Substitutions in a nanobody directed at Cas2

An arginine on a helix of the CRISPR-associated endoribonuclease Cas2 stood out at the binding site, a positive charge among largely hydrophobic neighbors. The site extended from this helix through an aspartate-rich loop to nearby strands.

Target sequence: MAYLVDYDIADPKRLRKVAWACEDFGLRKQYSVFFCRLSATDLVRLRSRLYDIVDLDRDQVLFRATLQAVRGPDQGNRAADRAA

Starting nanobody (VHH, 125 residues): QVQLVESGGGSVQAGGSLRLSCAASGTTSSILIMGWFRQAPGKEREGVAALNTRNGRTYYADSVKGRFTVSLDNAKNTVYLQMNSLKPEDTALYYCAATFGFPRRSFSESAFNYWGQGTQVTVSA

Co-folded model of the target and the binder:
Amino acid sequence: MAYLVDYDIADPKRLRKVAWACEDFGLRKQYSVFFCRLSATDLVRLRSRLYDIVDLDRDQVLFRATLQAVRGPDQGNRAADRAA
Amino acid sequence: QVQLVESGGGSVQAGGSLRLSCAASGTTSSILIMGWFRQAPGKEREGVAALNTRNGRTYYADSVKGRFTVSLDNAKNTVYLQMNSLKPEDTALYYCAATFGFPRRSFSESAFNYWGQGTQVTVSA
């Protein structure tokens, strides 16, 4: 499933850690937005890493599903083989 | 791959009570927040109550504080909404929703990843 991961982190140190975690799973699209293709396993892994970083009272991380799950014919398997 | 099924809706007179249930199935370990939204005819869907499944913290819209209680049965992956002192303005289609994100205290629809089909609650004067 494809997601835009959109975050707002109050602390600079946590912000860097959130960005670093997202880089393992996808491509930065904006300062605080990543595009991530996440399997069910990848979703749990990313969310688990973020849970150890974020402040639940001050920080926000949203996963916005995109319609890109409806793709045309196979785009070449390289897109499926890359970290998003 | 989470499915949410609501039940418990119905008709009741003002002042009455109802309890809604939402059973979650599938990859439920991904869920961090479960909650309830409602949509009255001609209105936008609004957040009602939510619960953080990790720490038990609850969140309520001001219009329902003190009257509604959200709770979780972890063993059954089921969230409940106990609605007391019901008013005609509580009449709406009630949706269960869940997210694996970190929405702070936002009741925005866009923060929620999974949605049930809804259960009708009708409160007559």

Residues were numbered sequentially along each chain, without an antibody numbering scheme. All structures and effects on binding came from computational prediction, and none was measured in a laboratory.

That arginine, target Arg47, lay near the nanobody's CDR1 and CDR2 loops, while CDR3 reached across to the target's strands. Each trial was compared with the parent sequence, meaning the best design up to that point. All substitutions were in the nanobody.

Trial 1. The pair p.Ser30Ile + p.Asn113Ser was predicted to bind more weakly than the parent sequence. In CDR1, Ile30 kept the backbone hydrogen bond to target Arg47 and added packing against target Leu43. In CDR3, Asn113 had hydrogen-bonded to the backbone of target Phe63, which the shorter serine only grazed. The lost bond may have outweighed the new hydrophobic contact, although the substitutions were not tested separately. Neither was kept.

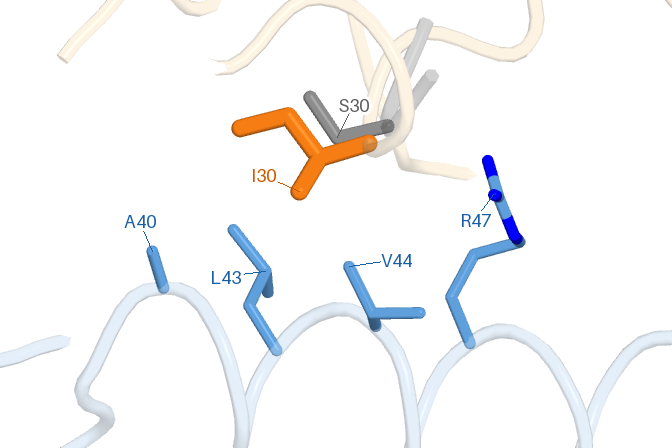
Close-up of p.Ser30Ile near target Leu43, Val44 and Arg47, with the old side chain in gray, the new one in orange and target residues in blue. These views use one predicted model apiece and draw its polar contacts as dashes; the text counts only contacts that most of the models share.

Trial 2. The calculation strongly disfavored p.Ser30Asp + p.Gly101Lys and could not place the variant reliably. Ser30 had bonded to target Arg47 through its backbone, while Gly101 in CDR3 had lain lightly against target Val61 and Phe63. Both substitutions brought charge toward hydrophobic surfaces, and a long lysine may have found little room beside the strand. The parent sequence was retained.

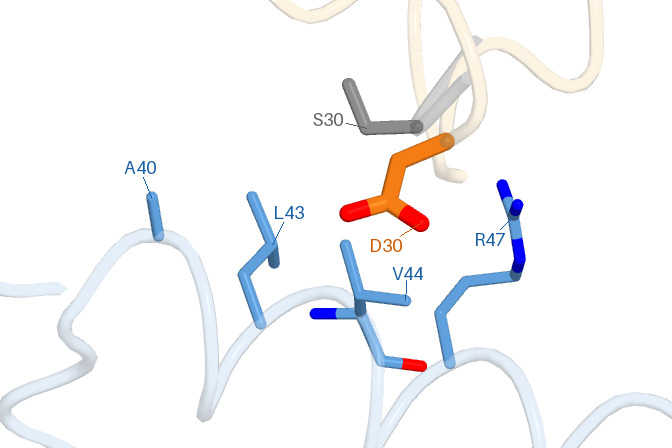
Close-up of p.Ser30Asp, overlaid on the earlier design's pose, with target Leu43, Val44 and Arg47.

Trial 3. With p.Phe100Ile + p.Gly101Ile, the modelled interaction became much weaker, and no dependable binding geometry emerged. Phe100 in CDR3 had rested against target Tyr3, Leu43 and Phe63. Isoleucine preserved hydrophobicity, but adjacent β-branched residues restrict a backbone, especially where one replaces glycine. Crowding against the target strand was a plausible cause, and the pair was dropped.

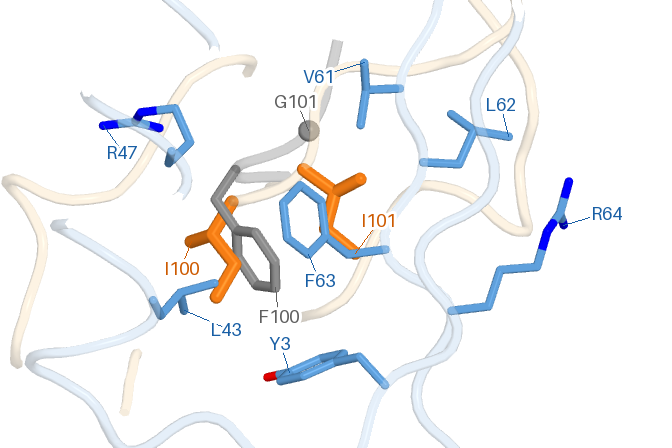
Close-up of p.Phe100Ile + p.Gly101Ile, overlaid on the earlier design's pose, with target Tyr3, Leu43, Val61 and Phe63.

Trial 4. The combination p.Ser30Arg + p.Asn113His was expected to reduce affinity sharply, with the variant's position left uncertain. Arginine put a long, positive side chain where Ser30 had bonded to target Arg47, inviting repulsion. Histidine may also have been unable to reproduce the bond from the Asn113 amide to the target Phe63 backbone. Both original residues stayed.

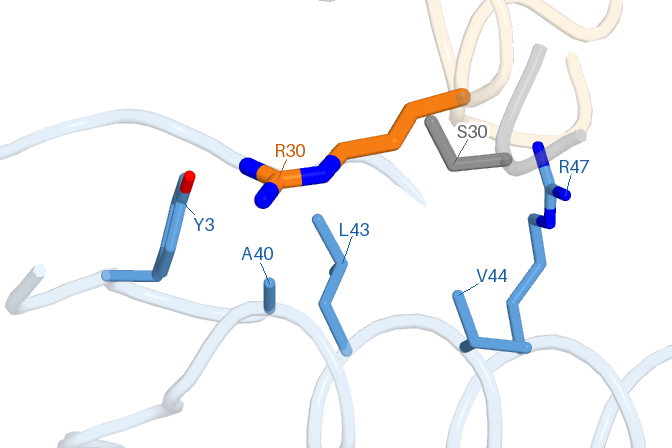
Close-up of p.Ser30Arg with target Ala40, Leu43, Val44 and Arg47.

Trial 5. A variant carrying p.Ser106Gly + p.Ala111Arg was predicted to bind far more weakly, yielded no trustworthy complex and was discarded. In CDR3, Ser106 had only brushed target Gln60, and Ala111 had done the same with target Leu62. Such faint contacts did not explain the loss. Glycine may have loosened the loop, or arginine may have been too large for the space beside the leucine.

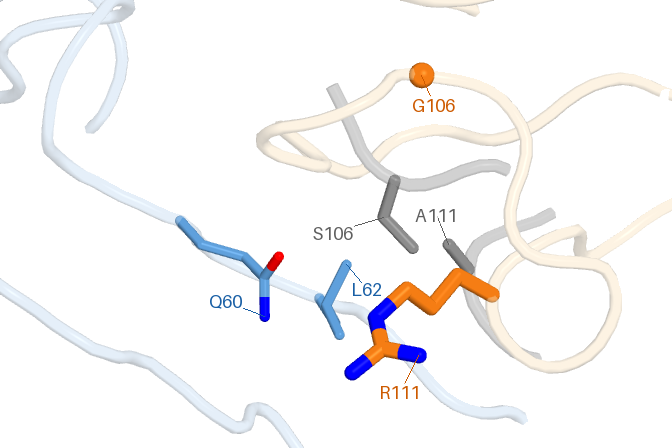
Close-up of p.Ser106Gly + p.Ala111Arg with target Gln60 and Leu62.

Trial 6. Modelled binding weakened greatly with p.Ile31Thr + p.Arg104Asp, and the nanobody could not be positioned with confidence. Ile31 in CDR1 had made only marginal contact with target Arg47. Arg104 in CDR3 had formed a salt bridge with target Asp8, hydrogen-bonded to the backbone of target Arg58 and lain against target Arg58 and Asp59. Reversing its charge in this acidic patch was the likelier cause. The parent sequence stood.

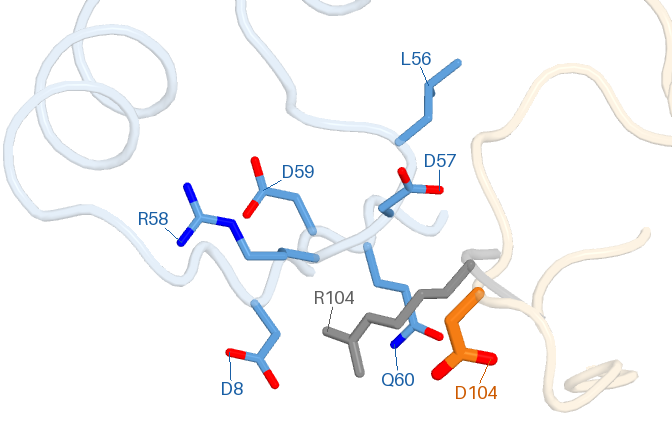
Close-up of p.Arg104Asp with target Asp8, Asp57, Arg58 and Asp59.

Trial 7. The pair p.Phe100Ala + p.Gly101Ser was predicted to bind more tightly and was carried into the new parent sequence. Ala100 gave up packing against target Tyr3 and Phe63 but still met target Leu43. Where glycine had made little contact, Ser101 lay against target Leu62 and hydrogen-bonded to the target Phe63 backbone. Elsewhere, nanobody Thr27 gained packing on target Ala40, nanobody Phe102 reached target Phe63, and the backbone of nanobody Ile31 bonded to target Arg47. Together with trials 2 and 3, this suggested that small residues here let the loops settle against the target, although neither substitution could be credited alone.

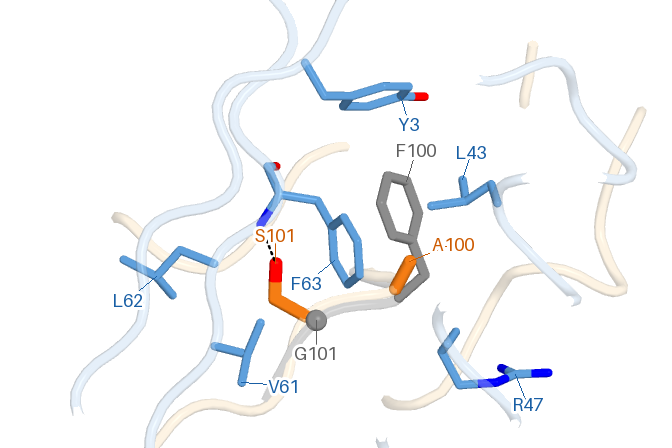
Close-up of p.Phe100Ala + p.Gly101Ser with target Tyr3, Leu43, Leu62 and Phe63.

Trial 8. The substitutions p.Asn55Met + p.Ser110Asn were heavily disfavored by the calculation, which left the arrangement of the complex in doubt. Asn55 in CDR2 had hydrogen-bonded to target Tyr51, a role for which methionine is poorly equipped. Ser110 in CDR3 had merely skirted target Arg64. Removal of the polar partner for the tyrosine offered the simpler explanation, though an effect on CDR3 shape remained possible. Neither was adopted.

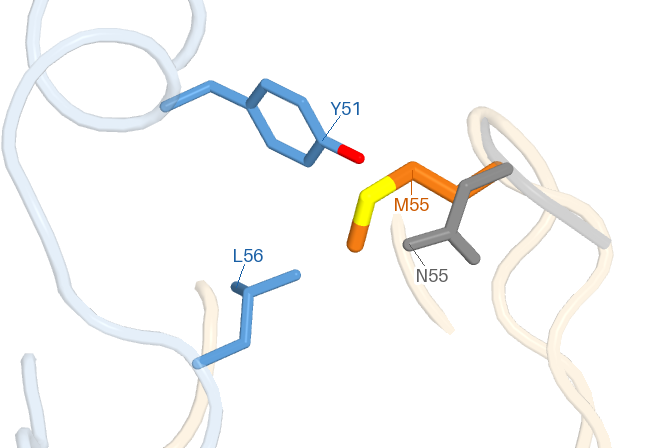
Close-up of p.Asn55Met, overlaid on the earlier design's pose, with target Tyr51 and Leu56.

Trial 9. A large reduction in affinity was expected from p.Ser110Pro + p.Tyr114Thr, and the pair was set aside. The faint contacts of these CDR3 positions, with target Arg64 and Tyr3 respectively, did not persist. More distant losses followed: Thr27 and Ser30 of CDR1 no longer packed on target Ala40 and Leu43, and nanobody Asn55 lost its bond to target Tyr51. A rigid proline or the missing aromatic ring may have reshaped CDR3 and shifted the whole nanobody.

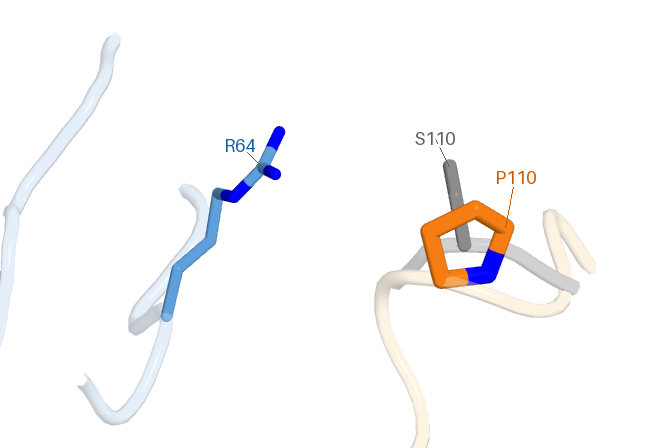
Close-up of p.Ser110Pro with target Arg64.

Trial 10. For p.Asn52Met + p.Arg54Asp, both in CDR2, the modelled interaction was much weaker and no reliable placement was found. Asn52 had sat at the edge of target Tyr51 and Leu56. Arg54 had packed on target Tyr51, with its charge close to that of target Arg47. Aspartate might have been expected to relieve this repulsion, but it was perhaps too short to cover the tyrosine, or methionine may have disturbed the loop. The parent sequence was unchanged.

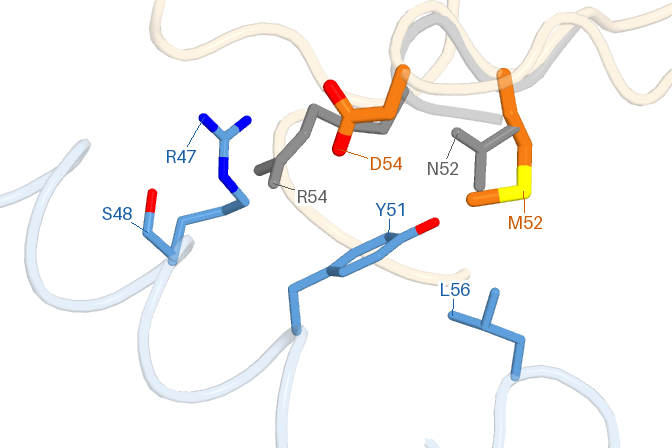
Close-up of p.Asn52Met + p.Arg54Asp, overlaid on the earlier design's pose, with target Arg47, Tyr51 and Leu56.

Trial 11. The variant p.Asn52Phe + p.Arg104Lys was predicted to bind much more weakly, with no well-defined orientation, and was not retained. Arg104 had joined a salt bridge to target Asp8 with a hydrogen bond to the target Arg58 backbone and packing that extended to target Gln60. Lysine kept the charge but lacked the broad guanidinium group that can serve several acceptors at once. Alternatively, phenylalanine at 52, like methionine before it, may have been too bulky beside target Tyr51 and Leu56.

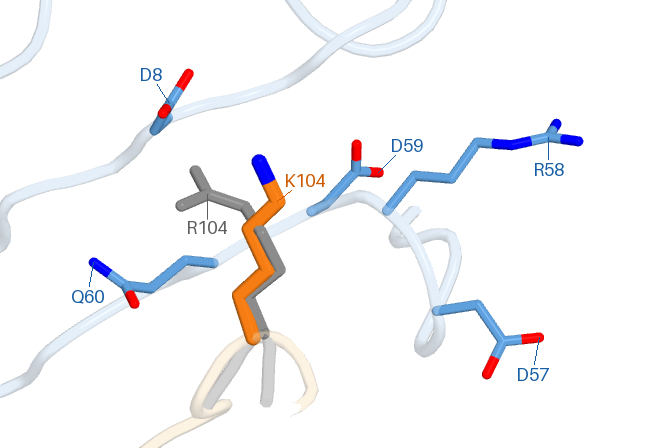
Close-up of p.Arg104Lys with target Asp8, Arg58, Asp59 and Gln60.

Trial 12. In CDR3, p.Glu109Ala + p.Ala111Leu was strongly disfavored by the calculation and was abandoned. Glu109 had no persistent target contact, and its replacement just grazed target Ala84. Leu111 packed against target Leu62, which alanine had hardly reached. The contacts did not account for the result, which showed that added hydrophobic packing need not strengthen a modelled interaction.

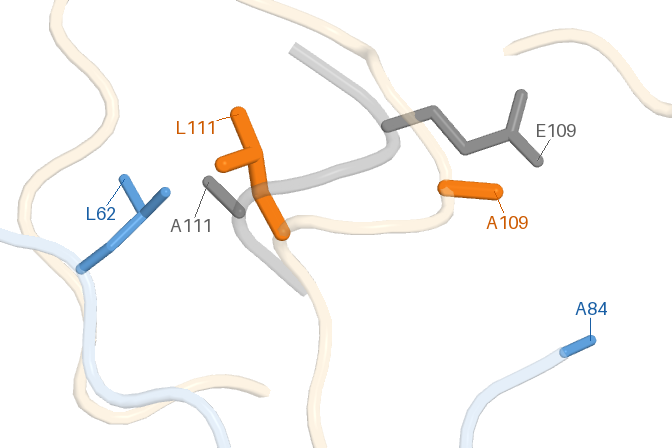
Close-up of p.Glu109Ala + p.Ala111Leu with target Leu62 and Ala84.

Trial 13. The pair p.Arg54Gln + p.Phe112Tyr was expected to enhance affinity, and both entered the parent sequence. Gln54 kept the packing on target Tyr51 and also lay against target Arg47, now without a competing positive charge. Being neutral and longer than the aspartate of trial 10, glutamine plausibly removed repulsion while still covering the helix. Position 112 in CDR3 had no stable target contact with either ring, though an indirect contribution was not excluded. The predicted gain came despite the loss of the nanobody Ser29 backbone bond to target Arg47 and of nanobody Arg104 packing on target Arg58.

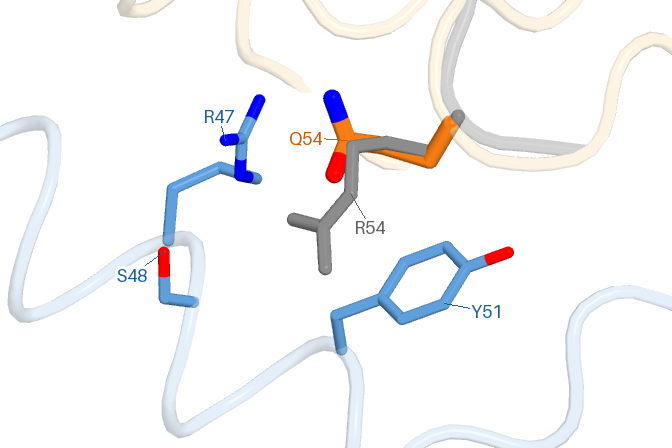
Close-up of p.Arg54Gln with target Arg47, Ser48 and Tyr51.

Trial 14. The modelled interaction became far weaker with p.Ser29Ile + p.Ile31Glu in CDR1. Ile29 lost the light contact that serine had made with target Val44 and Arg47. Glu31 retained the backbone bond to target Arg47 but formed no salt bridge. Nanobody Gln54 and the Ala100 backbone gained hydrogen bonds to that arginine, while nanobody Thr27, Ser30 and Leu32 lost their packing on target Ala40, Leu43 and Tyr51, respectively. The new bonds apparently could not make up for the looser fit of CDR1 along the helix, and the pair was rejected.

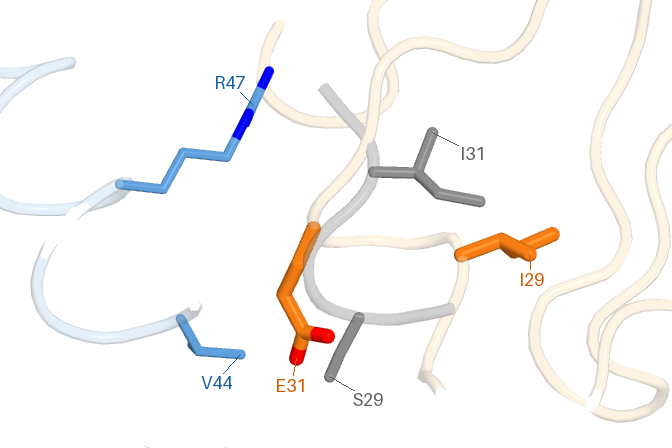
Close-up of p.Ser29Ile + p.Ile31Glu with target Val44 and Arg47.

Trial 15. The calculation disfavored p.Phe102Lys + p.Ala111Val by a wide margin and gave no credible binding arrangement. Phe102 in CDR3 had nestled among target Arg47, Leu50, Tyr51, Val54, Leu56, Val61 and Phe63, with a backbone-to-backbone hydrogen bond to target Val61. Placing a charge in this mostly hydrophobic pocket was probably costly. Valine at 111, near target Leu62, may also have contributed, since every enlargement of that alanine accompanied a large predicted loss. Neither substitution was kept.

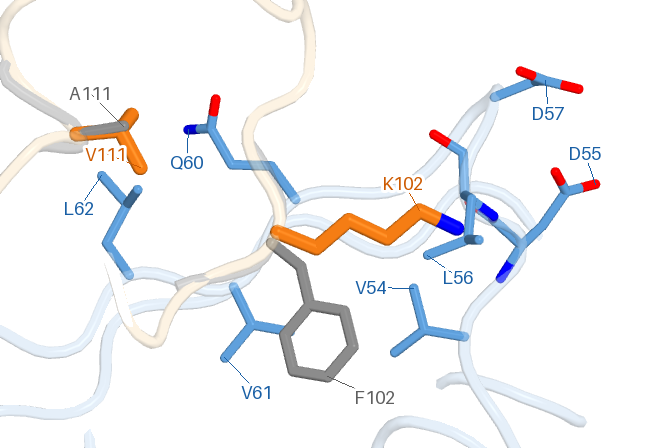
Close-up of p.Phe102Lys + p.Ala111Val, overlaid on the earlier design's pose, with target Val54, Leu56, Val61 and Leu62.

Trial 16. With p.Ser29Met + p.Ser106Arg, the nanobody was predicted to bind more tightly, and the variant became the parent sequence. Met29, like serine, only brushed target Val44 and Arg47. Ser106 had no lasting target contact in the preceding parent sequence, whereas Arg106 formed a salt bridge with target Asp57 and a hydrogen bond to the target Leu56 backbone. A long, positive side chain reaching the acidic loop, as the glycine of trial 5 could not, was the likelier source of the gain, although it was not tested alone.

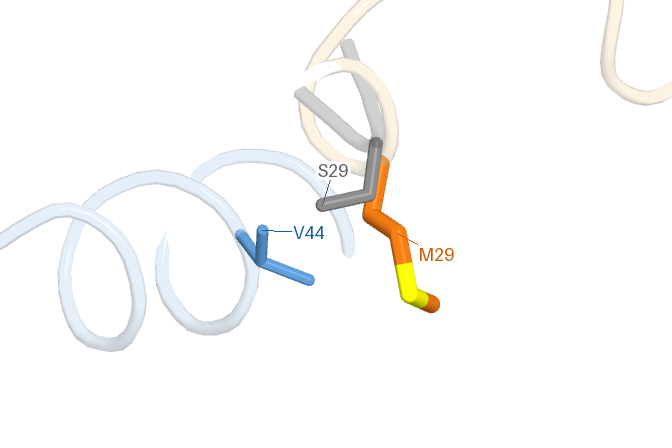
Close-up of p.Ser29Met with target Val44.

The best design overall carried p.Ser29Met + p.Arg54Gln + p.Phe100Ala + p.Gly101Ser + p.Ser106Arg + p.Phe112Tyr. It was predicted to bind far more tightly than the starting nanobody, and its interface was modelled with confidence.

Final sequence: QVQLVESGGGSVQAGGSLRLSCAASGTTMSILIMGWFRQAPGKEREGVAALNTQNGRTYYADSVKGRFTVSLDNAKNTVYLQMNSLKPEDTALYYCAATASFPRRRFSESAYNYWGQGTQVTVSA

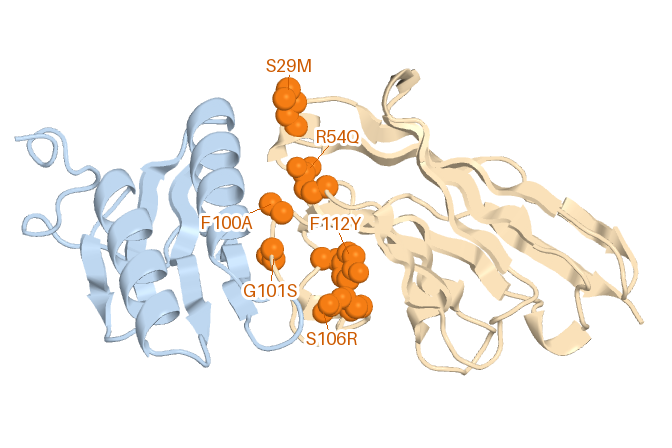
The whole final complex, with the target in pale blue, the nanobody in pale orange and the side chains that differ from the start as orange spheres.

Because substitutions were made in pairs, preferences at single positions remained inferences. The predictions favored an aromatic anchor, nanobody Phe102, in the pocket between the target's helix and Val61. They favored small residues at nanobody positions 100 and 101, with Ser101 and Asn113 hydrogen-bonding to the target Phe63 backbone. On the acidic side, they favored nanobody arginines, with Arg104 facing target Asp8, and Arg57 and Arg106 facing target Asp57. Along the helix, they favored close CDR1 packing through Thr27, Ser30 and Leu32, a backbone bond from Ile31 to target Arg47, and neutral amides at nanobody positions 54 and 55 beside target Tyr51. The calculation disfavored variants that put charge at nanobody positions 30, 31, 101 or 102, enlarged Asn52 or Ala111, or replaced Arg104, Ser110 or Asn113.